Engineer: The surface our minibinder covers is a largely nonpolar helical patch, flanked by strands and loops, on an Acinetobacter HTH iclR-type domain-containing protein.

The target is: MHDLNENAGIQSIDYTAQVLELFCKTRARLSLKEIAQQLGESPAKIFRYLVSLTRIGLLHKTENNEYEVGALALNLSFRALNALDPVEEACKTAKAINYETGYGTAVSIWGSLGPTVIKTFDPSRSVYSQIRVGSVMTLVNSSIGNTFAKYIPEHLLKQSLELDSMRSSGQKLSQKDKQDFMQRMKEQRSEQLTVMIDRPSRGLSSISIPVFSISEEVQFVITIFHISDLLLEQQDQVQAYLSAKILELSKSIGAN

The starting binder, 87 residues long, is: MTPVVRSYQPELDEVMEGGRALQRRIRRDPDSGDPYQRRLNRQGLRLAIEILRKYRRKLRRLADPGDDDDRAFIAAITATIRDLERS

Predicted complex (target, then binder):
């Protein structure tokens, strides 16, 4: 038995998917003629589908005799969006990783002062860490900072490195050091995981990974951290686990 | 605009546009249309307002108060909620 009841559905409903897919683009408005032409079908056939789709509210016919997304489709999309909160999902993922592994975890965003931690879950042993809610992490000496530095626009990275040099707690880098760092980050873009051993604090290590938005911009960074010996002991397994969790998270927030 | 606020912008722009579309449909045919279509339009409008209020609260916590674009985006959400409530 190679195929399950592929003909069990209603063929006319299955066909409406092709019509509806034309309206998956933002602000699509199409005339009957345009829809029929794009689908390679007669206008008479397409008209019958448009009457039914308009009647049930999946499409709406405008005063200009064009079709657009209808109220039923908007209701469904709003309910889907109302159930989704990317920051909340990121925090749930960080919490799950913490519970399942015992490692410290953090969620960070790009704030006005640079990489900013917005949530943490403590490692199984108490450790001193600069990875705390409200901390602004250094660009150069933290896995969080390096991860953002790989993926933010170059002009923003350059500006942020200047800001770090101006703060009393920031790193003082020469112009050559800044250029070298920016070049390294550009070269490392294909390596999403960033591992930092004994930095920013000696004896503490971390692994950070970016989470991209639908617009393919880095939205937040998820970090695991622990005492260096504990984290390094299972590093390969941890990296595979983290990558799988982040793929899961990316799918749940609609990113590819 | 800060990256965190920008990450919400495309979806919230769609909600604001969708809510305005539903409001326009209600205003053009408030009492003479199909009762089913009226229910869908009004339900969708209420959902749009609910979503915009939810995310405005969240963005107020996440936004940079010193970033002009962050403030402008939150203000646009506020203005939209006000407009949509004026059915």
């Amino acid at each position: 038995m190679h195929d399950l009841n592929e003909n069990a559905g209603i063929q006319s409903i299955d066909y409406t998917a092709q019509v509806l897919e034309l309206f998956c683009k933002t602000r699509a408005r199409l005339s009957l003629k345009e829809i029929a032409q794009q689908l390679g079908e007669s206008p008479a056939k397409i008209f019958r589908y448009l009457v039914s789709l308009t009647r049930i509210g999946l499409l709406h016919k405008t005063e200009n005799n064009e079709y657009e997304v209808g109220a039923l489709a908007l209701n469904l999309s709003f309910r889907a969006l109302n159930a989704l909160d990317p920051v909340e999902e990121a925090c749930k993922t960080a919490k799950a990783i913490n519970y399942e592994t015992g490692y410290g975890t953090a969620v960070s965003i790009w704030g006005s002062l640079g990489p900013t931690v917005i949530k943490t879950f403590d490692p199984s042993r108490s450790v001193y860490s600069q990875i705390r809610v409200g901390s602004v992490m250094t660009l150069v000496n933290s896995s969080i900072g390096n991860t953002f530095a790989k993926y933010i626009p170059e002009h923003l990275l350059k500006q942020s490195l200047e800001l770090d040099s101006m703060r009393s707690s920031g790193q003082k880098l020469s112009q050559k050091d800044k250029q070298d760092f920016m070049q390294r980050m550009k070269e490392q873009r294909s390596e999403q995981l960033t591992v930092m051993i004994d930095r920013p604090s000696r004896g503490l290590s971390s692994i950070s990974i970016p989470v991209f938005s639908i617009s393919e911009e880095v939205q937040f960074v998820i970090t695991i951290f622990h005492i260096s010996d504990l984290l390094l002991e299972q590093q390969d397994q941890v990296q595979a686990y983290l990558s799988a969790k982040i793929l899961e998270l990316s799918k749940s927030i609609g990113a590819n | 605009m800060t990256p965190v606020v920008r990450s919400y912008q495309p979806e919230l722009d769609e909600v604001m546009e969708g809510g305005r579309a539903l409001q326009r449909r209600i205003r053009r045919d408030p009492d003479s249309g199909d009762p089913y279509q009226r229910r869908l339009n009004r339900q969708g409008l209420r959902l749009a307002i609910e979503i915009l209020r939810k995310y405005r609260r969240k963005l107020r916590r996440l936004a940079d108060p010193g970033d002009d674009d962050d403030r402008a985006f939150i203000a646009a959400i506020t203005a939209t909620i006000r407009d949509l409530e004026r059915s």

Analyst: Structures and outcomes here are computed rather than measured, with each effect inferred from how a model rates the interface. Each mutant is compared with the parent, the best design so far. Substitutions are in the binder, and their contact partners are on the target.

Engineer: K54, in helix 2, hydrogen-bonds to the backbone of target N82. What does K54Y do?

Analyst: It brings a large predicted loss. The model cannot place this mutant reliably, but a rigid ring may be a poor replacement for lysine's flexible reach.

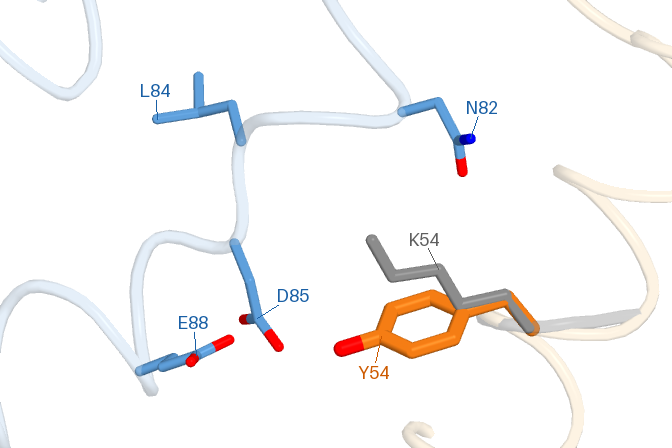
K54Y overlaid on the parent's pose near target N82 and D85, with the old side chain gray, the new orange and target residues blue. Only one of the repeated predictions is pictured each time, with dashes for its possible hydrogen bonds; the description keeps to bonds found in a majority of the models.

Engineer: E17, in helix 1, grazes target R27. What about E17R?

Analyst: The prediction is essentially unchanged, so the parent stays. R17 lies against R27, where added packing may offset repulsion between like charges.

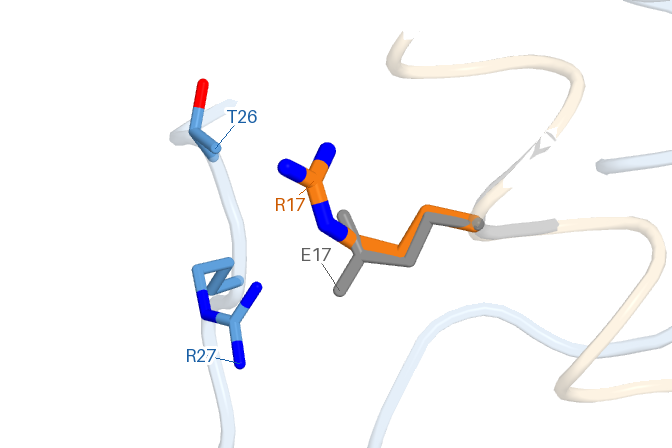
E17R beside target T26 and R27.

Engineer: G18, next along, only brushes target L74 and F78. And G18F?

Analyst: A predicted loss. The ring does pack against both residues, so the contacts alone don't explain it.

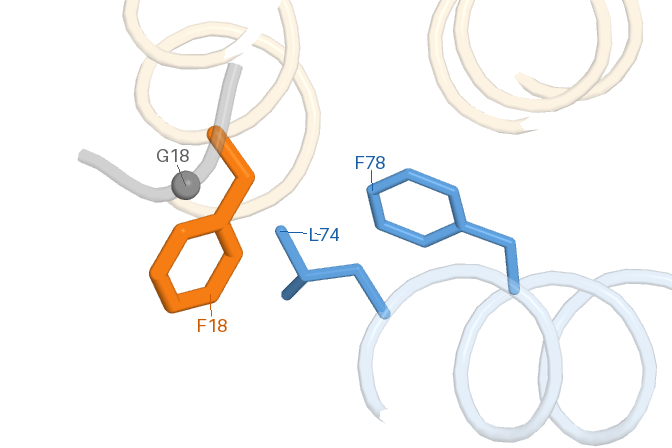
G18F beside target L74 and F78.

Engineer: S7 hydrogen-bonds to target Q219, L40 contacts L72 and N75, and Q43 skims N75. How do S7T, L40V and Q43L fare together?

Analyst: The predicted loss is large, with no dependable placement. Threonine and valine branch near the backbone and may strain the helices, but no single substitution can be blamed.

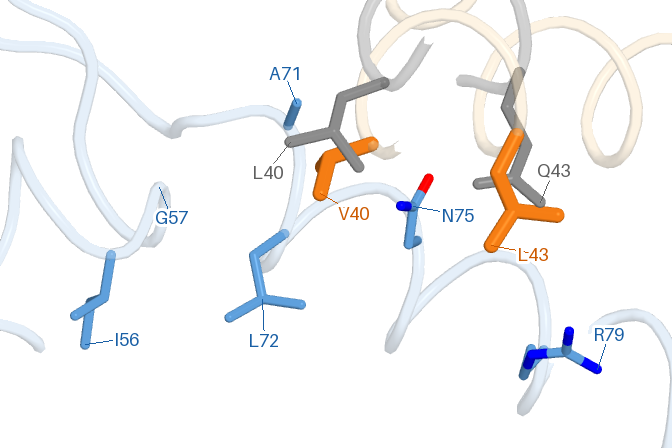
L40V and Q43L near target L72, N75 and R79.

Engineer: N41, in helix 2, hardly reaches target A71. What follows from N41F?

Analyst: The model predicts a loss. F41 rests against A71, a reasonable nonpolar pairing that leaves the cause unclear.

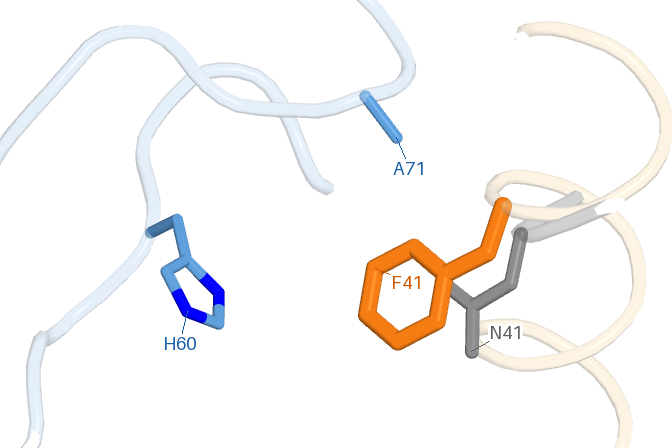
N41F near target H60 and A71.

Engineer: R6 forms a salt bridge with target E217, L22 sits against A71 and L74, and L62 grazes V87. What about R6K, L22R and L62D?

Analyst: Together they give a large predicted loss, and the pose is uncertain. Putting arginine's charge into a nonpolar patch is a plausible cause, though it isn't isolated.

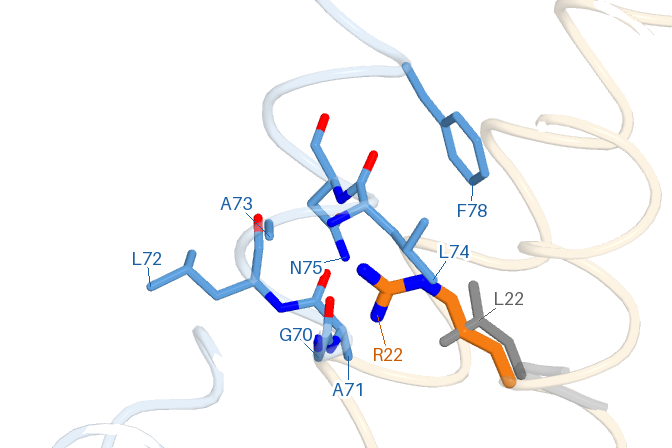
L22R overlaid on the parent's pose near target A71, L74 and F78.

Engineer: R25, in helix 1, leans on target H60, pairs with E68's charge and hydrogen-bonds to V69's backbone. And R25K?

Analyst: That comes out as a predicted loss. Lysine keeps only the H60 contact, and binder Q37 loses its bond to T54. Positive charge alone apparently doesn't reproduce arginine's fit.

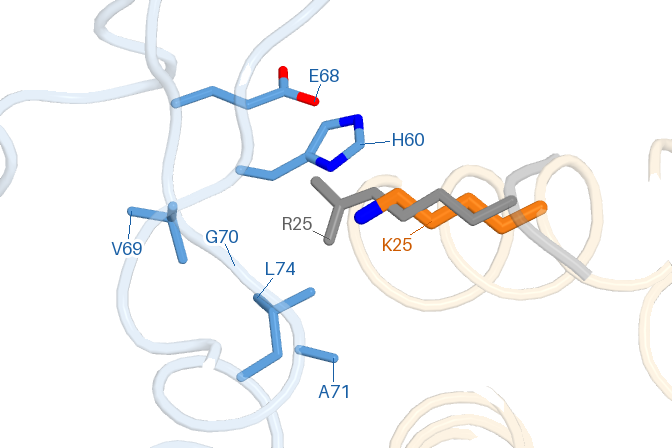
R25K near target H60, E68 and V69.

Engineer: E11 rests on target L81, while R25 and N41 have the contacts just described. What do E11Q, R25Y and N41Q do?

Analyst: They yield a predicted gain, and all three enter the new parent. Q11 hydrogen-bonds to the backbone of L81 and L84, plausibly because its amide can donate where glutamate cannot. Y25 lies against H60 and E68 and keeps the V69 bond, while Q41 still only brushes A71. The credit can't be divided.

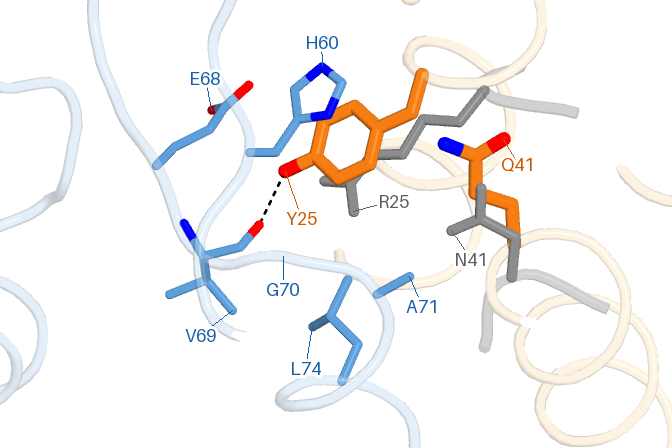
R25Y and N41Q near target H60, E68, V69 and A71.

Engineer: V4, in the opening loop, touches target I109. How does V4I compare?

Analyst: It is predicted to be about level, so valine stays. Isoleucine also reaches F220, apparently to little effect.

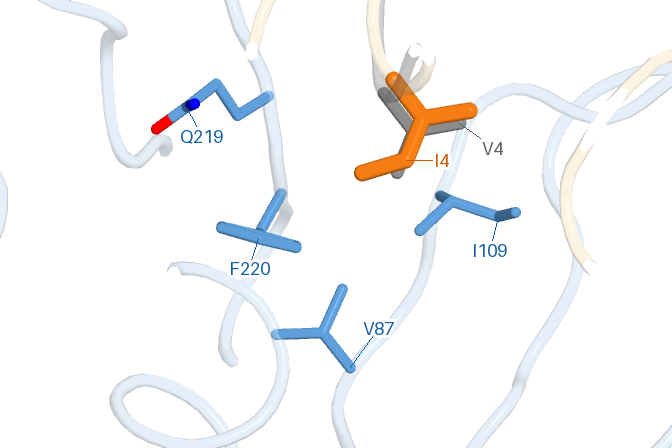
V4I near target I109 and F220.

Engineer: S7 now lies against target Q219, Q37 bonds to the backbone of target T54 and R55, and K54 bonds to N82. What about S7F, Q37E and K54E?

Analyst: A loss is predicted. F7 contacts V87 and Q219, but both glutamates give up their positions' hydrogen bonds, and Q11 loses its bonds to the target backbone. Those losses probably outweigh the added packing.

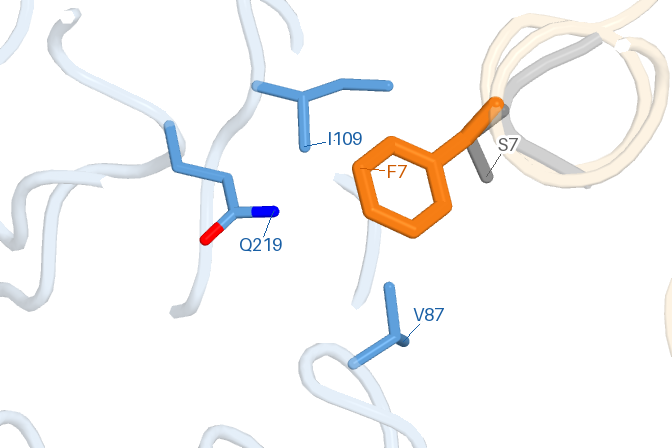
S7F near target V87, I109 and Q219.

Engineer: And S7G alone, at that same contact with target Q219?

Analyst: This mutant shows a predicted gain and becomes the parent. G7's backbone hydrogen-bonds to Q219, and binder T2, P3 and P10 pick up I118, T116 and S213 respectively, although R6 loses E217. Removing the side chain may let this end settle closer.

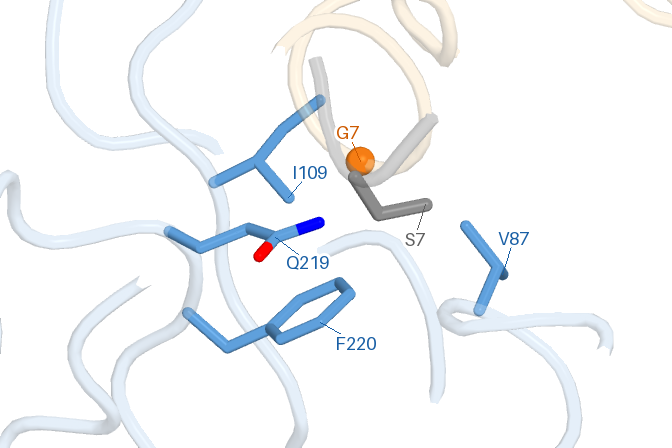
S7G near target V87, I109 and Q219.

Engineer: Y25 contacts target H60 and hydrogen-bonds to E68 and V69's backbone. What does Y25D do?

Analyst: The prediction hardly moves, and tyrosine stays. D25 keeps H60, loses both bonds and sits near the like charge of E68. Contacts also rearrange around the opening loop, but they don't clearly explain this tolerance.

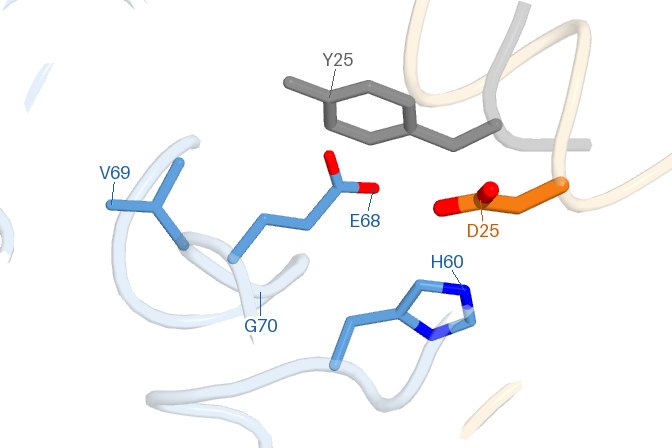
Y25D near target H60, E68 and V69.

Engineer: V4 now only skims target V87 and I109. What about V4A?

Analyst: It gives a predicted loss. Alanine makes no lasting contact, suggesting that even valine's light touch helps seat the loop.

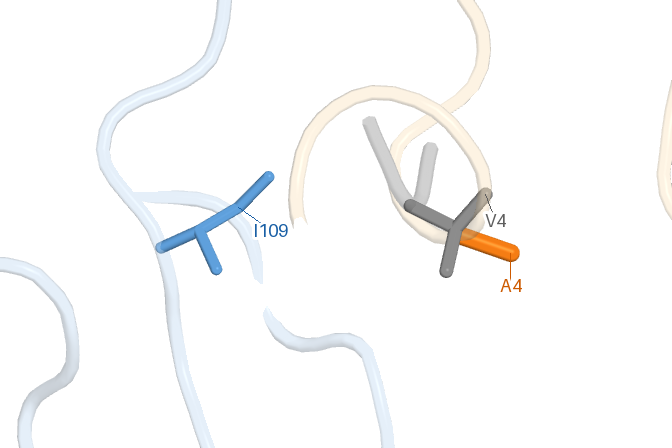
V4A beside target I109.

Engineer: Y8 bonds to target D85 and covers P86 and V87. Q11 now contacts L81 and P86 and bonds to Q219 and I253's backbone, while Q43 grazes N75 and R79. How do Y8V, Q11E and Q43Y fare?

Analyst: They produce a large predicted loss, and the binder shifts. V8 scarcely reaches Q219 and E11 retains only L81, though Y43 bonds to R79. Stripping contacts from positions 8 and 11 is the likely cause.

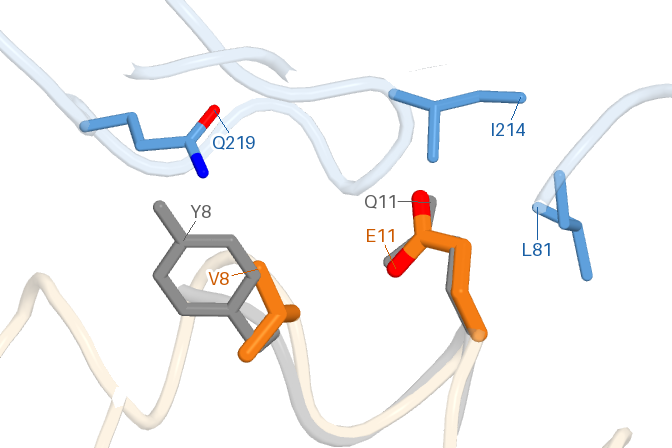
Q11E and Y8V near target L81, I214 and Q219.

Engineer: G18 lightly touches target L74 and F78, A21 brushes L74, and R28 now just reaches E63. What about G18A, A21P and R28K?

Analyst: The result is a predicted loss. A18 meets F78, P21 grazes E68 and K28 forms a salt bridge with E63. Proline may disrupt helix 1, though its effect isn't separated from the others.

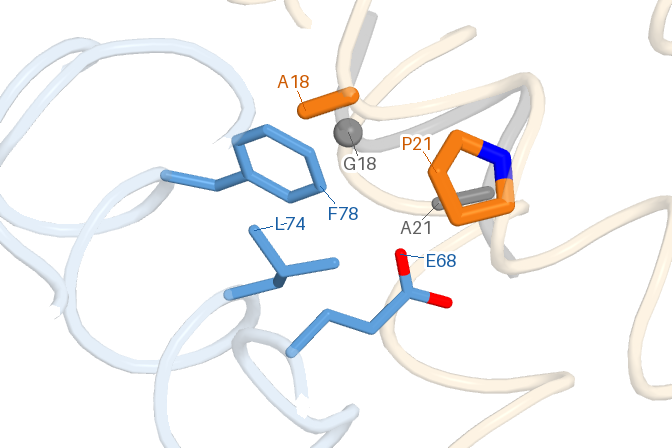
G18A and A21P near target E68, L74 and F78.

Engineer: Q11 has those bonds to target Q219 and I253. What does Q11N alone do?

Analyst: The model predicts a large loss. N11 keeps only L81, and binder T2, P3 and G7 lose contacts too. Asparagine carries the same amide on a chain one carbon shorter, so reach probably matters.

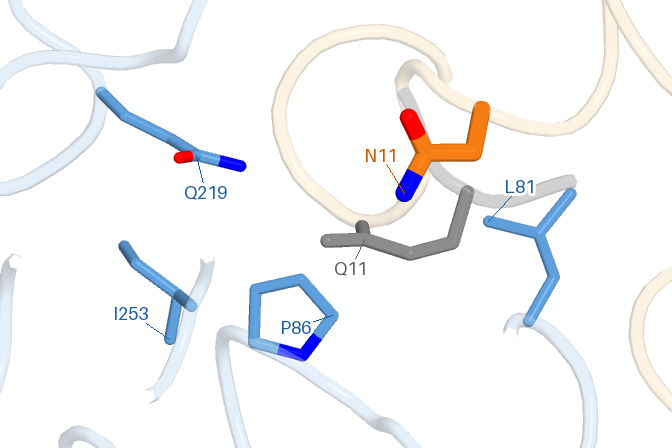
Q11N near target L81, P86, Q219 and I253.

Engineer: Which design is best overall?

Analyst: The one carrying S7G, E11Q, R25Y and N41Q, a large predicted gain over the start, with a confidently modelled interface.

Its sequence is: MTPVVRGYQPQLDEVMEGGRALQRYIRRDPDSGDPYQRRLQRQGLRLAIEILRKYRRKLRRLADPGDDDDRAFIAAITATIRDLERS

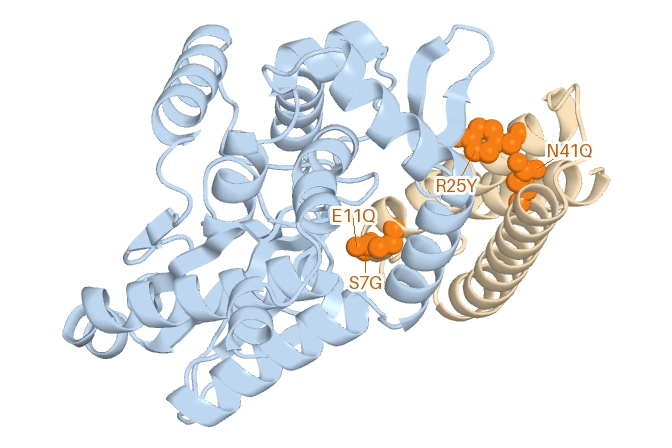
The final complex, with the target pale blue, the binder pale orange and side chains that differ from the start as orange spheres.

Engineer: So what does this target want from a binder?

Analyst: The predictions favor nonpolar side chains around target F78, supplied by binder V15, L22, L47, A48 and I51, although none was varied alone. Polar contacts flank them: Y8 with target D85, Q37 with the backbone of T54 and R55, K54 with N82, and K58 with D85 and E88.

The clearest preferences in the binder are glutamine's long amide at 11, glycine at 7, valine or isoleucine at 4, and lysine over tyrosine at 54. Position 25 follows no simple charge rule, since lysine trails arginine while aspartate roughly matches tyrosine. The predictions disfavor shortening 4 or 11 and placing phenylalanine at 18 or 41. Less certainly, because they came with other substitutions, charge at 22 and proline at 21 are also disfavored.